# A nanobody interface on an Oceanospirillum HPr domain

The binder covers a patch of helices, adjoining loops and the edge of a strand on an HPr domain-containing protein from Oceanospirillum. The helices present leucine and methionine side chains alongside polar ones, while the loops are more polar overall.

Target sequence: MLDFTVMVTNSKGFHLRPASQLLQLVSKLEATVTLRHPASGRKADCRNMMALMLMSSPKDTEFVIEVMAECEAHELAAKAQIIKLFDNGFNEHS

Starting nanobody (VHH) sequence: EVQLVESGGGLVQPGRSLTLSCAASGFTSSSSITGWYRQAPGKQRELVAAIDEGLAADADSVKGRFTISRDNAKNSIYLQMNSLRPEDTALYYCARMRFRGGRLVADVWGQGTQVTVSS

Folding the sequences together gives this model.
């Protein structure tokens, strides 16, 4: 298992469209991925769209991502892709 | 005035299907996050399906059986309920949701439409 922090950087925040992008990315990974909001204790399985939608949060929210895969190489690959998605602001620039 | 009016509820047998409708007025449903909640007797309201633009989701409790959709021309939202079970018996509410205080919350509710599933 591997965990790491990500931040919501897009102005509209983490809402249903970013949640769908995270789900689509995770659906292609050989990993179990959990999104946690440590400040509130909320968490969601990233393969569950309704759970992700309920994690809706504004810009500058900090999440912890937990990744579990068959091997560390798969966990590191998943981390790299998920970090890129958050750093790109879910491809939303406004 | 912003309003949501649900219709299409009724008494159905287990395994059957039902379509709920929600007419929106006073706002454009396609520019909002909208969804369907249900409340069974003695329980809290539960979000069962939501839609934003072209993206839809359903809850695990109804996974694969309920489908939310939207007709932008009629400013209406629909819930197709298939393979109904007695535990789906509830008052079903259409809701508009907004982002407030860092959370997605429902801020407009309809009066609800009753769905009863019994053999």
């Amino acid at each position: 298992m591997l965990d790491f922090t990500v931040m919501v950087t897009n102005s509209k925040g983490f809402h249903l469209r970013p949640a769908s992008q995270l789900l689509q990315l995770v659906s292609k990974l050989e990993a179990t991925v959990t999104l946690r909001h440590p400040a509130s204790g909320r968490k969601a399985d990233c393969r569950n769209m309704m759970a992700l939608m309920l994690m809706s949060s504004p810009k500058d929210t900090e999440f912890v991502i937990e990744v579990m895969a068959e091997c560390e190489a798969h966990e590191l690959a998943a981390k790299a892709q998920i970090i890129k998605l958050f750093d790109n602001g879910f491809n939303e620039h406004s | 005035e912003v309003q949501l009016v649900e219709s299409g509820g009724g008494l159905v047998q287990p395994g059957r299907s039902l379509t709920l409708s929600c007419a929106a007025s006073g706002f454009t449903s396609s520019s909002s996050i909208t969804g369907w909640y249900r409340q069974a007797p003695g329980k809290q309201r539960e979000l069962v399906a939501a839609i934003d633009e072209g993206l839809a989701a359903d809850a695990d409790s109804v996974k694969g059986r309920f489908t939310i959709s939207r007709d932008n021309a009629k400013n209406s939202i629909y819930l197709q309920m298939n393979s109904l079970r007695p535990e789906d018996t509830a008052l079903y509410y259409c809701a508009r949701m907004r982002f407030r205080g860092g959370r997605l919350v429902a801020d407009v509710w309809g009066q609800g439409t009753q769905v009863t599933v019994s053999s």

All structures and binding effects described here, however reasonable they seem, are computed rather than measured. Each mutant is built on and compared with the reference, the best design at that point. Numbering is sequential along each chain and follows no antibody scheme. Edits are always to the binder, and target residues are identified as such.

## CDR2 position 55 and the CDR3 loop

With Leu55→Asp in place in CDR2, predicted binding falls. The edit exchanges a hydrophobic side chain for a carboxylate, but neither this mutant nor the starting design is placed reliably on the target, so contacts cannot explain the loss.

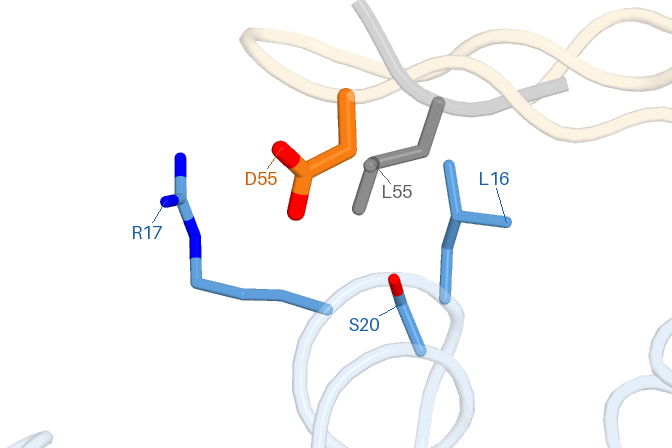
Leu55→Asp beside target Leu16, Arg17 and Ser20, with the old side chain in gray, the new one in orange and target residues in blue. Each close-up shows one of several predicted models, with close polar atoms joined by dashes; a bond that most other predictions lack is treated as absent in the text.

If the binder takes on Leu55→Asp together with Phe99→Pro in CDR3, its engagement with the target is expected to stay about the same. Proline may offset the cost of Asp55, although the binding geometry remains too uncertain to say how. Neither edit is kept.

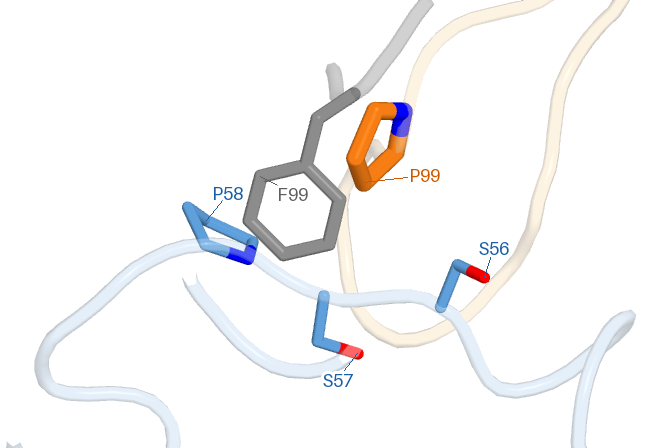
Phe99→Pro near target Ser56, Ser57 and Pro58, with the old binder superimposed on the new pose.

Our model estimates that Leu104→Phe in CDR3 leaves binding essentially unchanged. This mutant does adopt a defined pose, with the ring against target Met53, Leu54 and Ser56, but that packing brings no clear advantage. The starting design remains the reference.

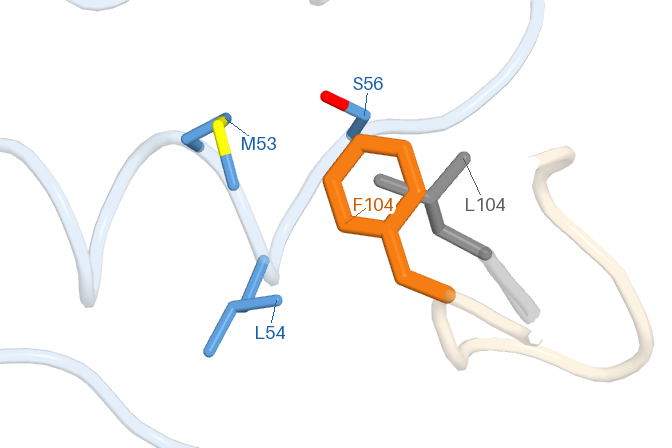
Leu104→Phe with target Met53, Leu54 and Ser56, the old binder overlaid on the new pose.

As for Ala57→Ser in CDR2 combined with Gly102→Arg in CDR3, the mutant is predicted to bind more loosely. Both edits enlarge small residues, but without a trustworthy pose or separate mutants, the loss cannot be assigned to either. Both are dropped.

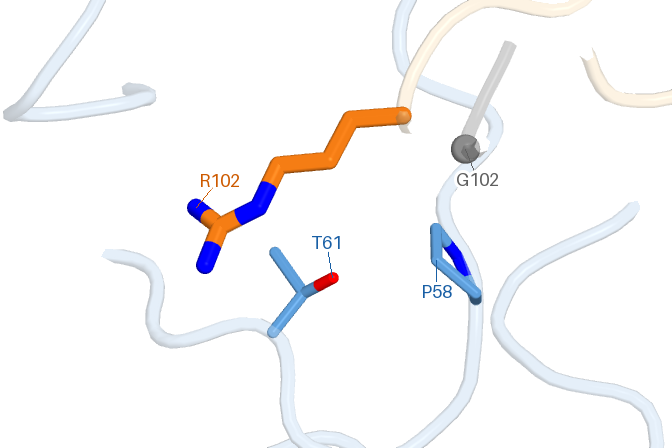
Gly102→Arg near target Pro58 and Thr61.

The Leu104→Tyr mutant looks, in the prediction, like a far better binder than the reference. Where leucine has no well-defined placement, tyrosine lies against target His15, Met53 and Ser56 and hydrogen-bonds to the backbone of target Leu16. Since phenylalanine gives no such gain, the hydroxyl probably makes the difference by anchoring the ring at a specific site. This mutant becomes the reference.

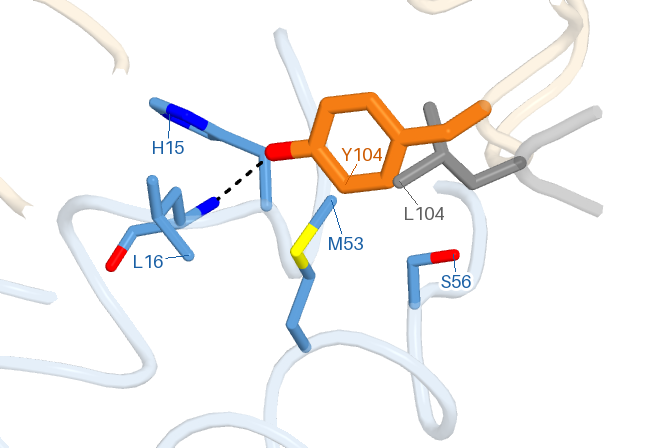
Leu104→Tyr among target His15, Leu16, Met53 and Ser56.

With Phe99→Val in place, computed binding falls sharply. Phenylalanine rests on target Lys12, Phe14, His15 and Ser56, whereas valine keeps no persistent contact, apparently being too short to reach these loops. New packing of binder Asp52 on target Leu16 does not compensate, and Phe99 stays.

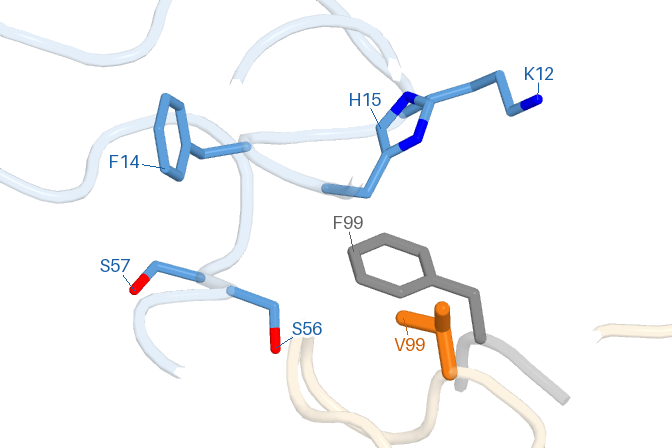
Phe99→Val with target Lys12, Phe14, His15, Ser56 and Ser57.

## CDR2 and positions 33 and 99

If the binder takes on Ala56→Lys in CDR2, its engagement is predicted to be enhanced. Both residues only graze target Met49, so direct contacts do not account for the gain. Lys56 is carried forward.

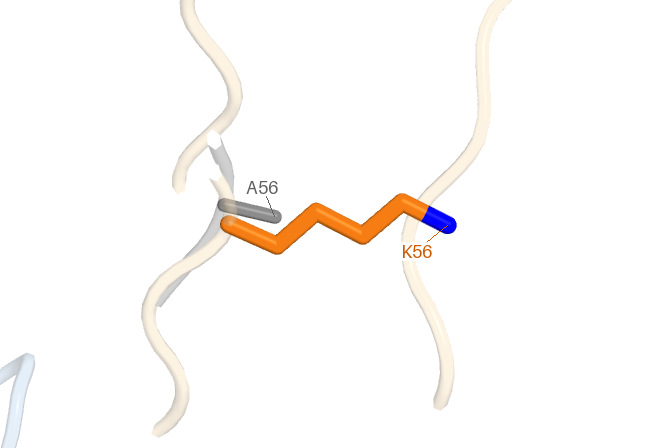
Ala56→Lys, with no target residue near enough to be drawn.

Our model estimates that Asp52→Trp in CDR2 greatly diminishes binding. Aspartate only brushes target Leu16, while tryptophan packs against target Leu16 and Arg17. Binder Ile33 also gains contact with target Leu16, and binder Glu53 forms a salt bridge with target Arg17, but binder Leu55 loses its packing on that arginine. The bulky indole may force a less favorable arrangement despite the added contacts, and it is not kept.

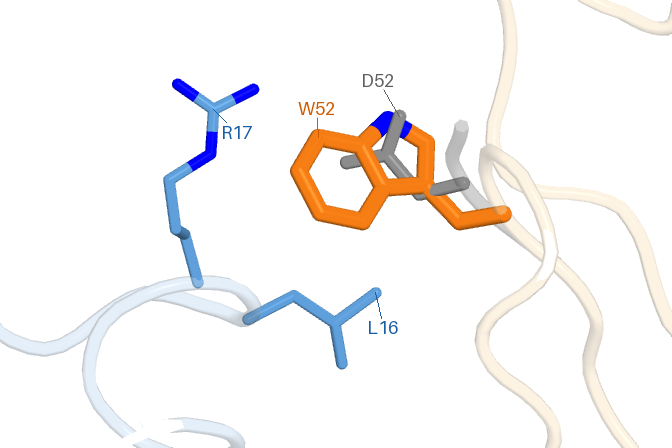
Asp52→Trp beside target Leu16 and Arg17.

As for Phe99→Arg, the mutant is predicted to bind more tightly. In place of the phenyl ring's packing, arginine hydrogen-bonds to the backbone of target Lys12, Phe14 and Ser57 and to target Ser56, while still lying against target His15. It plausibly supplies the reach that valine lacks and the hydrogen-bond donors that phenylalanine lacks, a good match for exposed loop carbonyls. Arg99 joins the reference.

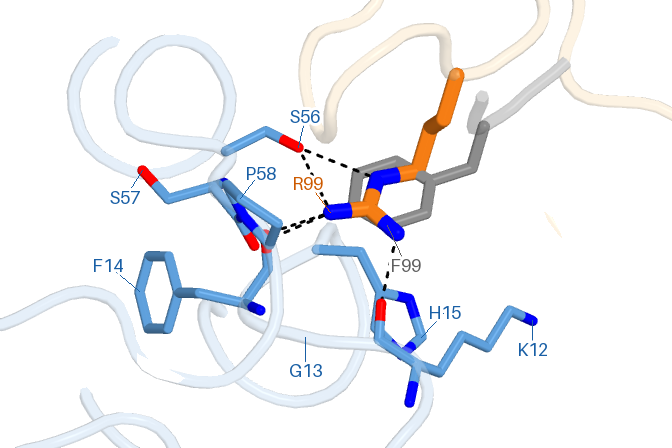
Phe99→Arg with target Lys12 through His15 and Ser56 through Pro58.

The Asp52→Glu mutant is modelled as neither a better nor a worse binder than the reference. The side chain grows by a methylene but keeps its charge and its marginal contact with target Leu16. The reference retains Asp52.

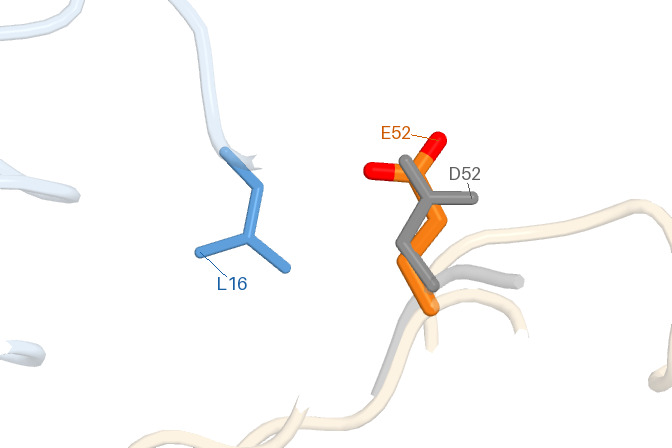
Asp52→Glu beside target Leu16.

With Ala57→Gly in place, predicted binding falls steeply. Alanine nestles against target Met49 and Met50, which glycine hardly reaches. Losing the methyl group probably leaves a hydrophobic gap and may loosen the backbone. Binder Asp52 gains packing on target Leu16, but this does not offset the loss, and the edit is discarded.

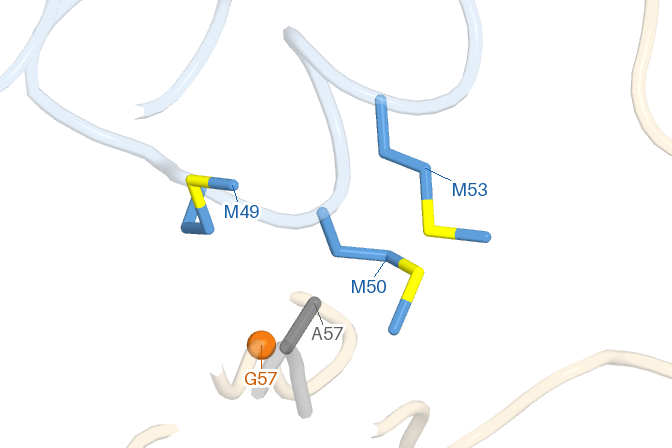
Ala57→Gly facing target Met49, Met50 and Met53.

If the binder takes on Ile33→Thr in CDR1 together with Asp52→Glu, its engagement is expected to be enhanced. Ile33 has no stable target contact, whereas Thr33 lightly touches target Met53, and position 52 moves from a glancing contact to packing against target Leu16. Because Glu52 alone makes little difference, Thr33 appears to matter, either by itself or by giving the glutamate room to settle. Both edits enter the reference.

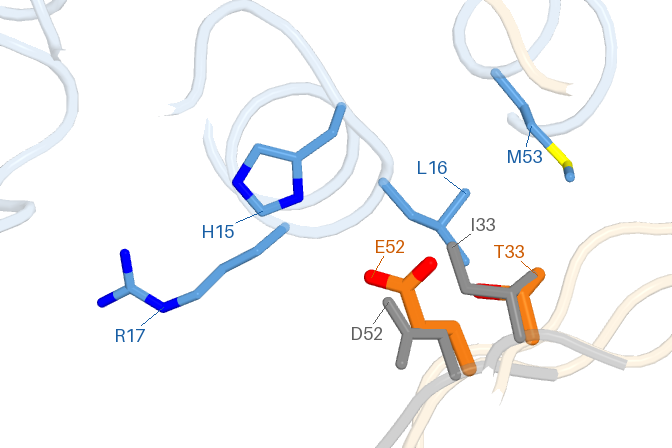
Ile33→Thr and Asp52→Glu with target His15, Leu16, Arg17 and Met53.

## Around the target's methionines

Our model estimates that Asp58→Tyr in CDR2 does not appreciably change binding. Despite their different size and charge, both residues only skim target Met50, which suggests a peripheral position. Asp58 stays.

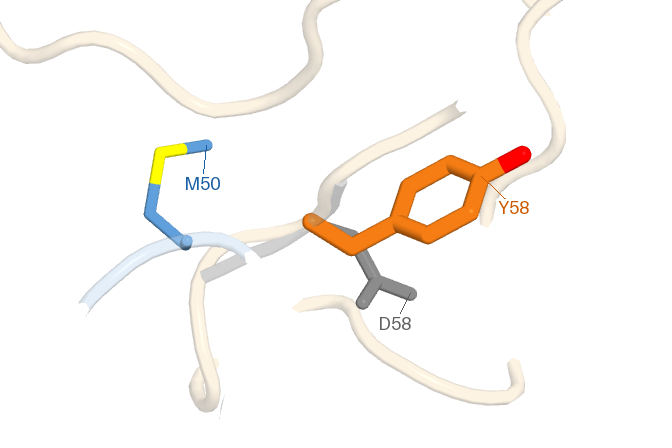
Asp58→Tyr near target Met50.

As for Lys56→Thr, the mutant is predicted to bind much like the reference. Threonine, like lysine, makes only faint contact with target Met49. Positive charge therefore seems unnecessary here, and the earlier advantage over alanine remains unexplained. Lys56 is retained.

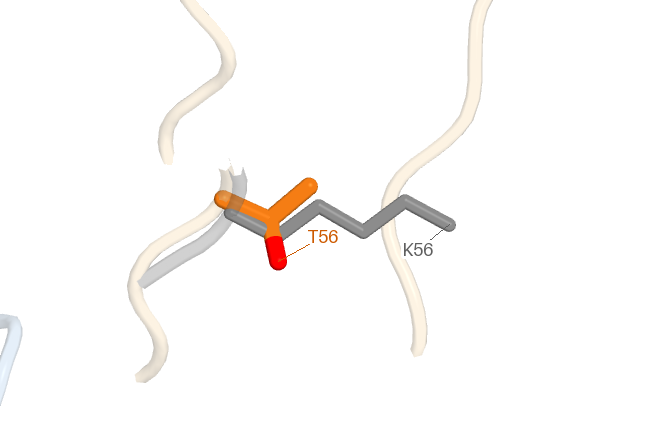
Lys56→Thr, with no target residue within drawing distance.

The Ala57→Gly mutant, now built on the reference carrying Thr33 and Glu52, is modelled as a far worse binder. Packing against target Met49 and Met50 again dwindles to a light touch. The same result in both backgrounds supports a role for the alanine methyl, and Ala57 is kept.

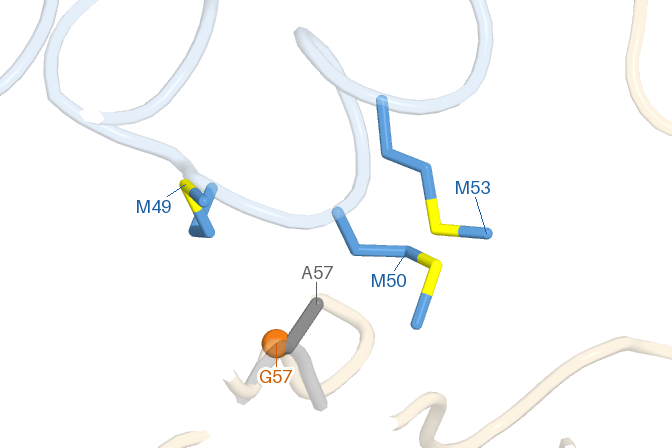
Ala57→Gly with target Met49, Met50 and Met53.

With Met97→Leu in place in CDR3, computed binding stays about level. Methionine packs against target Met53, while the shorter, branched leucine scarcely meets it. That contact may be dispensable because other binder residues also cover target Met53. The reference keeps Met97.

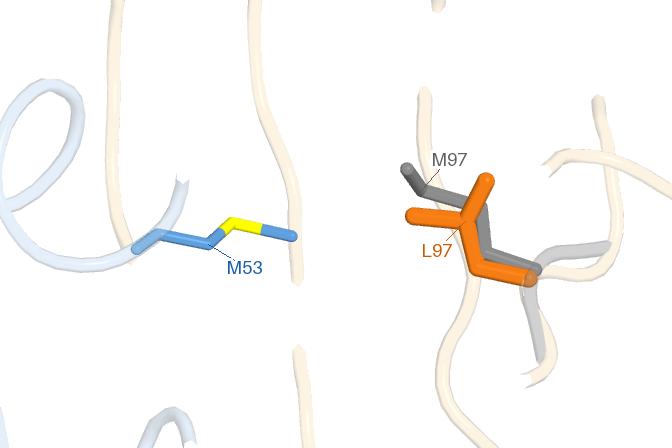
Met97→Leu beside target Met53.

## Across the CDR2 and CDR3 surfaces

If the binder takes on Glu52→Ile and Leu55→Tyr, its engagement is predicted to be severely impaired. In the reference, Glu52 rests on target Leu16, and Leu55 on target Leu16, Arg17 and Ser20, but the mutant has no reliable placement. A β-branched residue and a larger ring may fit poorly against this helix, though their effects cannot be separated. Neither is kept.

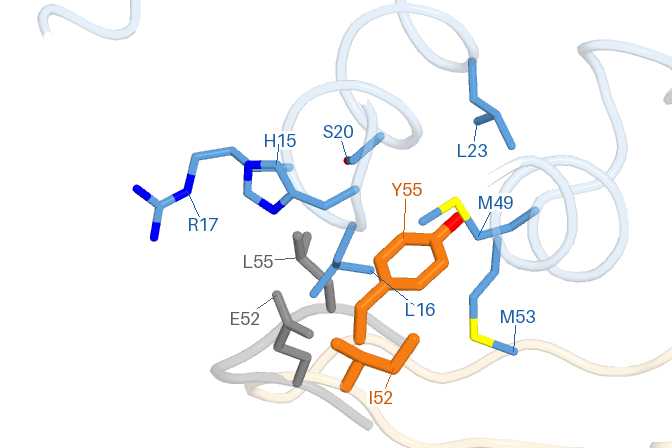
Glu52→Ile and Leu55→Tyr with nearby target residues, including Leu16, Arg17, Ser20 and Leu23.

Our model estimates that Ala59→Gly in CDR2 has little effect on binding. Either residue makes only slight contact with target Met50, so this methyl, unlike that of binder Ala57, seems to contribute little packing. Ala59 stays.

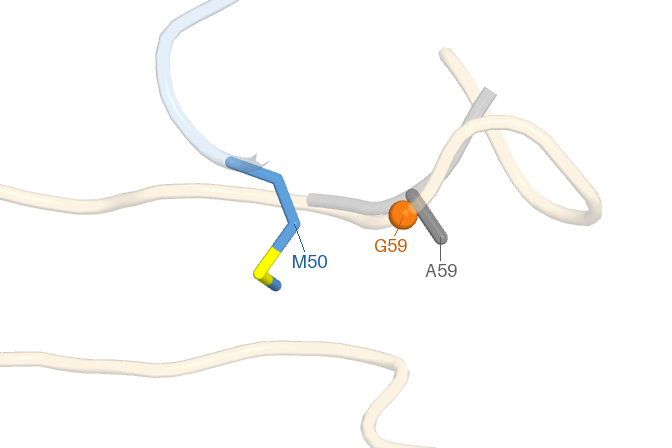
Ala59→Gly near target Met50.

As for Gly101→Tyr combined with Tyr104→Pro in CDR3, the mutant is predicted to bind far more loosely. Gly101 grazes target Pro58, and Tyr101 adds only a light touch on target His37. Pro104 packs against target Met53, Leu54 and Ser56, but lacks tyrosine's contact with target His15 and its hydrogen bond to the target Leu16 backbone. Binder Arg99 also loses its hydrogen bonds to target Ser56 and to the backbone of target Phe14 and Ser57.

Elsewhere, binder Glu52 gains packing on target His15 and a hydrogen bond to the target Leu16 backbone, and the backbone of binder Gly102 bonds to target Arg42. Disruption of the Tyr104 and Arg99 contacts plausibly outweighs these additions, although neither edit is tested alone. Both are dropped.

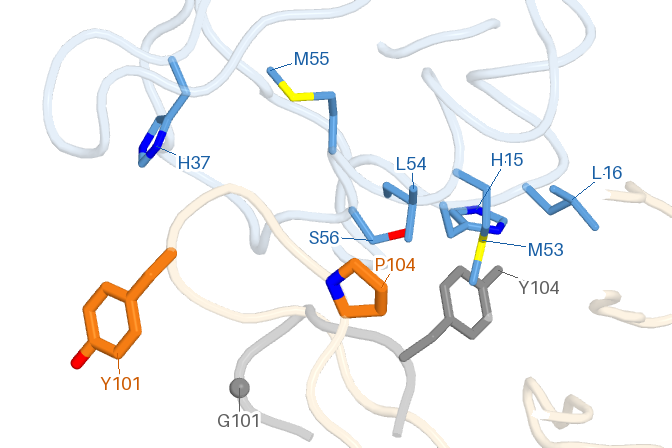
Gly101→Tyr and Tyr104→Pro with target His15, Leu16, His37 and Met53 through Ser56.

## The whole interface

The best design carries Ile33→Thr, Asp52→Glu, Ala56→Lys, Phe99→Arg and Leu104→Tyr. It is predicted to bind far better than the starting nanobody, and its interface is modelled with confidence.

Final sequence: EVQLVESGGGLVQPGRSLTLSCAASGFTSSSSTTGWYRQAPGKQRELVAAIEEGLKADADSVKGRFTISRDNAKNSIYLQMNSLRPEDTALYYCARMRRRGGRYVADVWGQGTQVTVSS

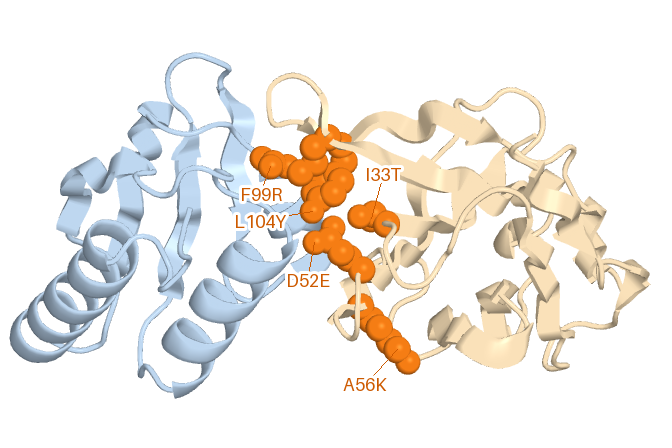
The final complex, with the target in pale blue, the binder in pale orange and side chains that differ from the start as orange spheres.

The predictions favor a CDR3 that combines packing with hydrogen bonds to the target backbone. Position 104 does best with tyrosine, whose ring meets target His15 and Met53 while its hydroxyl reaches target Leu16. Position 99 does best with arginine, a long donor that bridges the target loops around Phe14 and Ser56. The backbone of binder Gly102 adds hydrogen bonds to target Ser56 and Ser57. Binder Arg103 sits near the like-charged target Arg42, a possible liability that remains untested.

Over the helices, the favored surface is largely hydrophobic and modest in size: binder Ala57 against target Met49 and Met50, binder Leu47, Ala50 and Met97 around target Met53, and binder Leu55 along target Leu16, Arg17 and Ser20. Binder Glu52, paired with Thr33, covers target Leu16, and binder Asp60 hydrogen-bonds to target Asn48. Position 56 does about equally well with lysine or threonine, and positions 58, 59 and 97 tolerate the edits tried.

The predictions disfavor valine at 99, glycine at 57 and tryptophan at 52, as well as Ile52 with Tyr55 and Tyr101 with Pro104. In the starting background, they also disfavor Asp55 alone and Ser57 with Arg102. Overall, they favor keeping the CDR3 hydrogen bonds and the close fit of CDR2 over adding bulk for the sake of more contacts.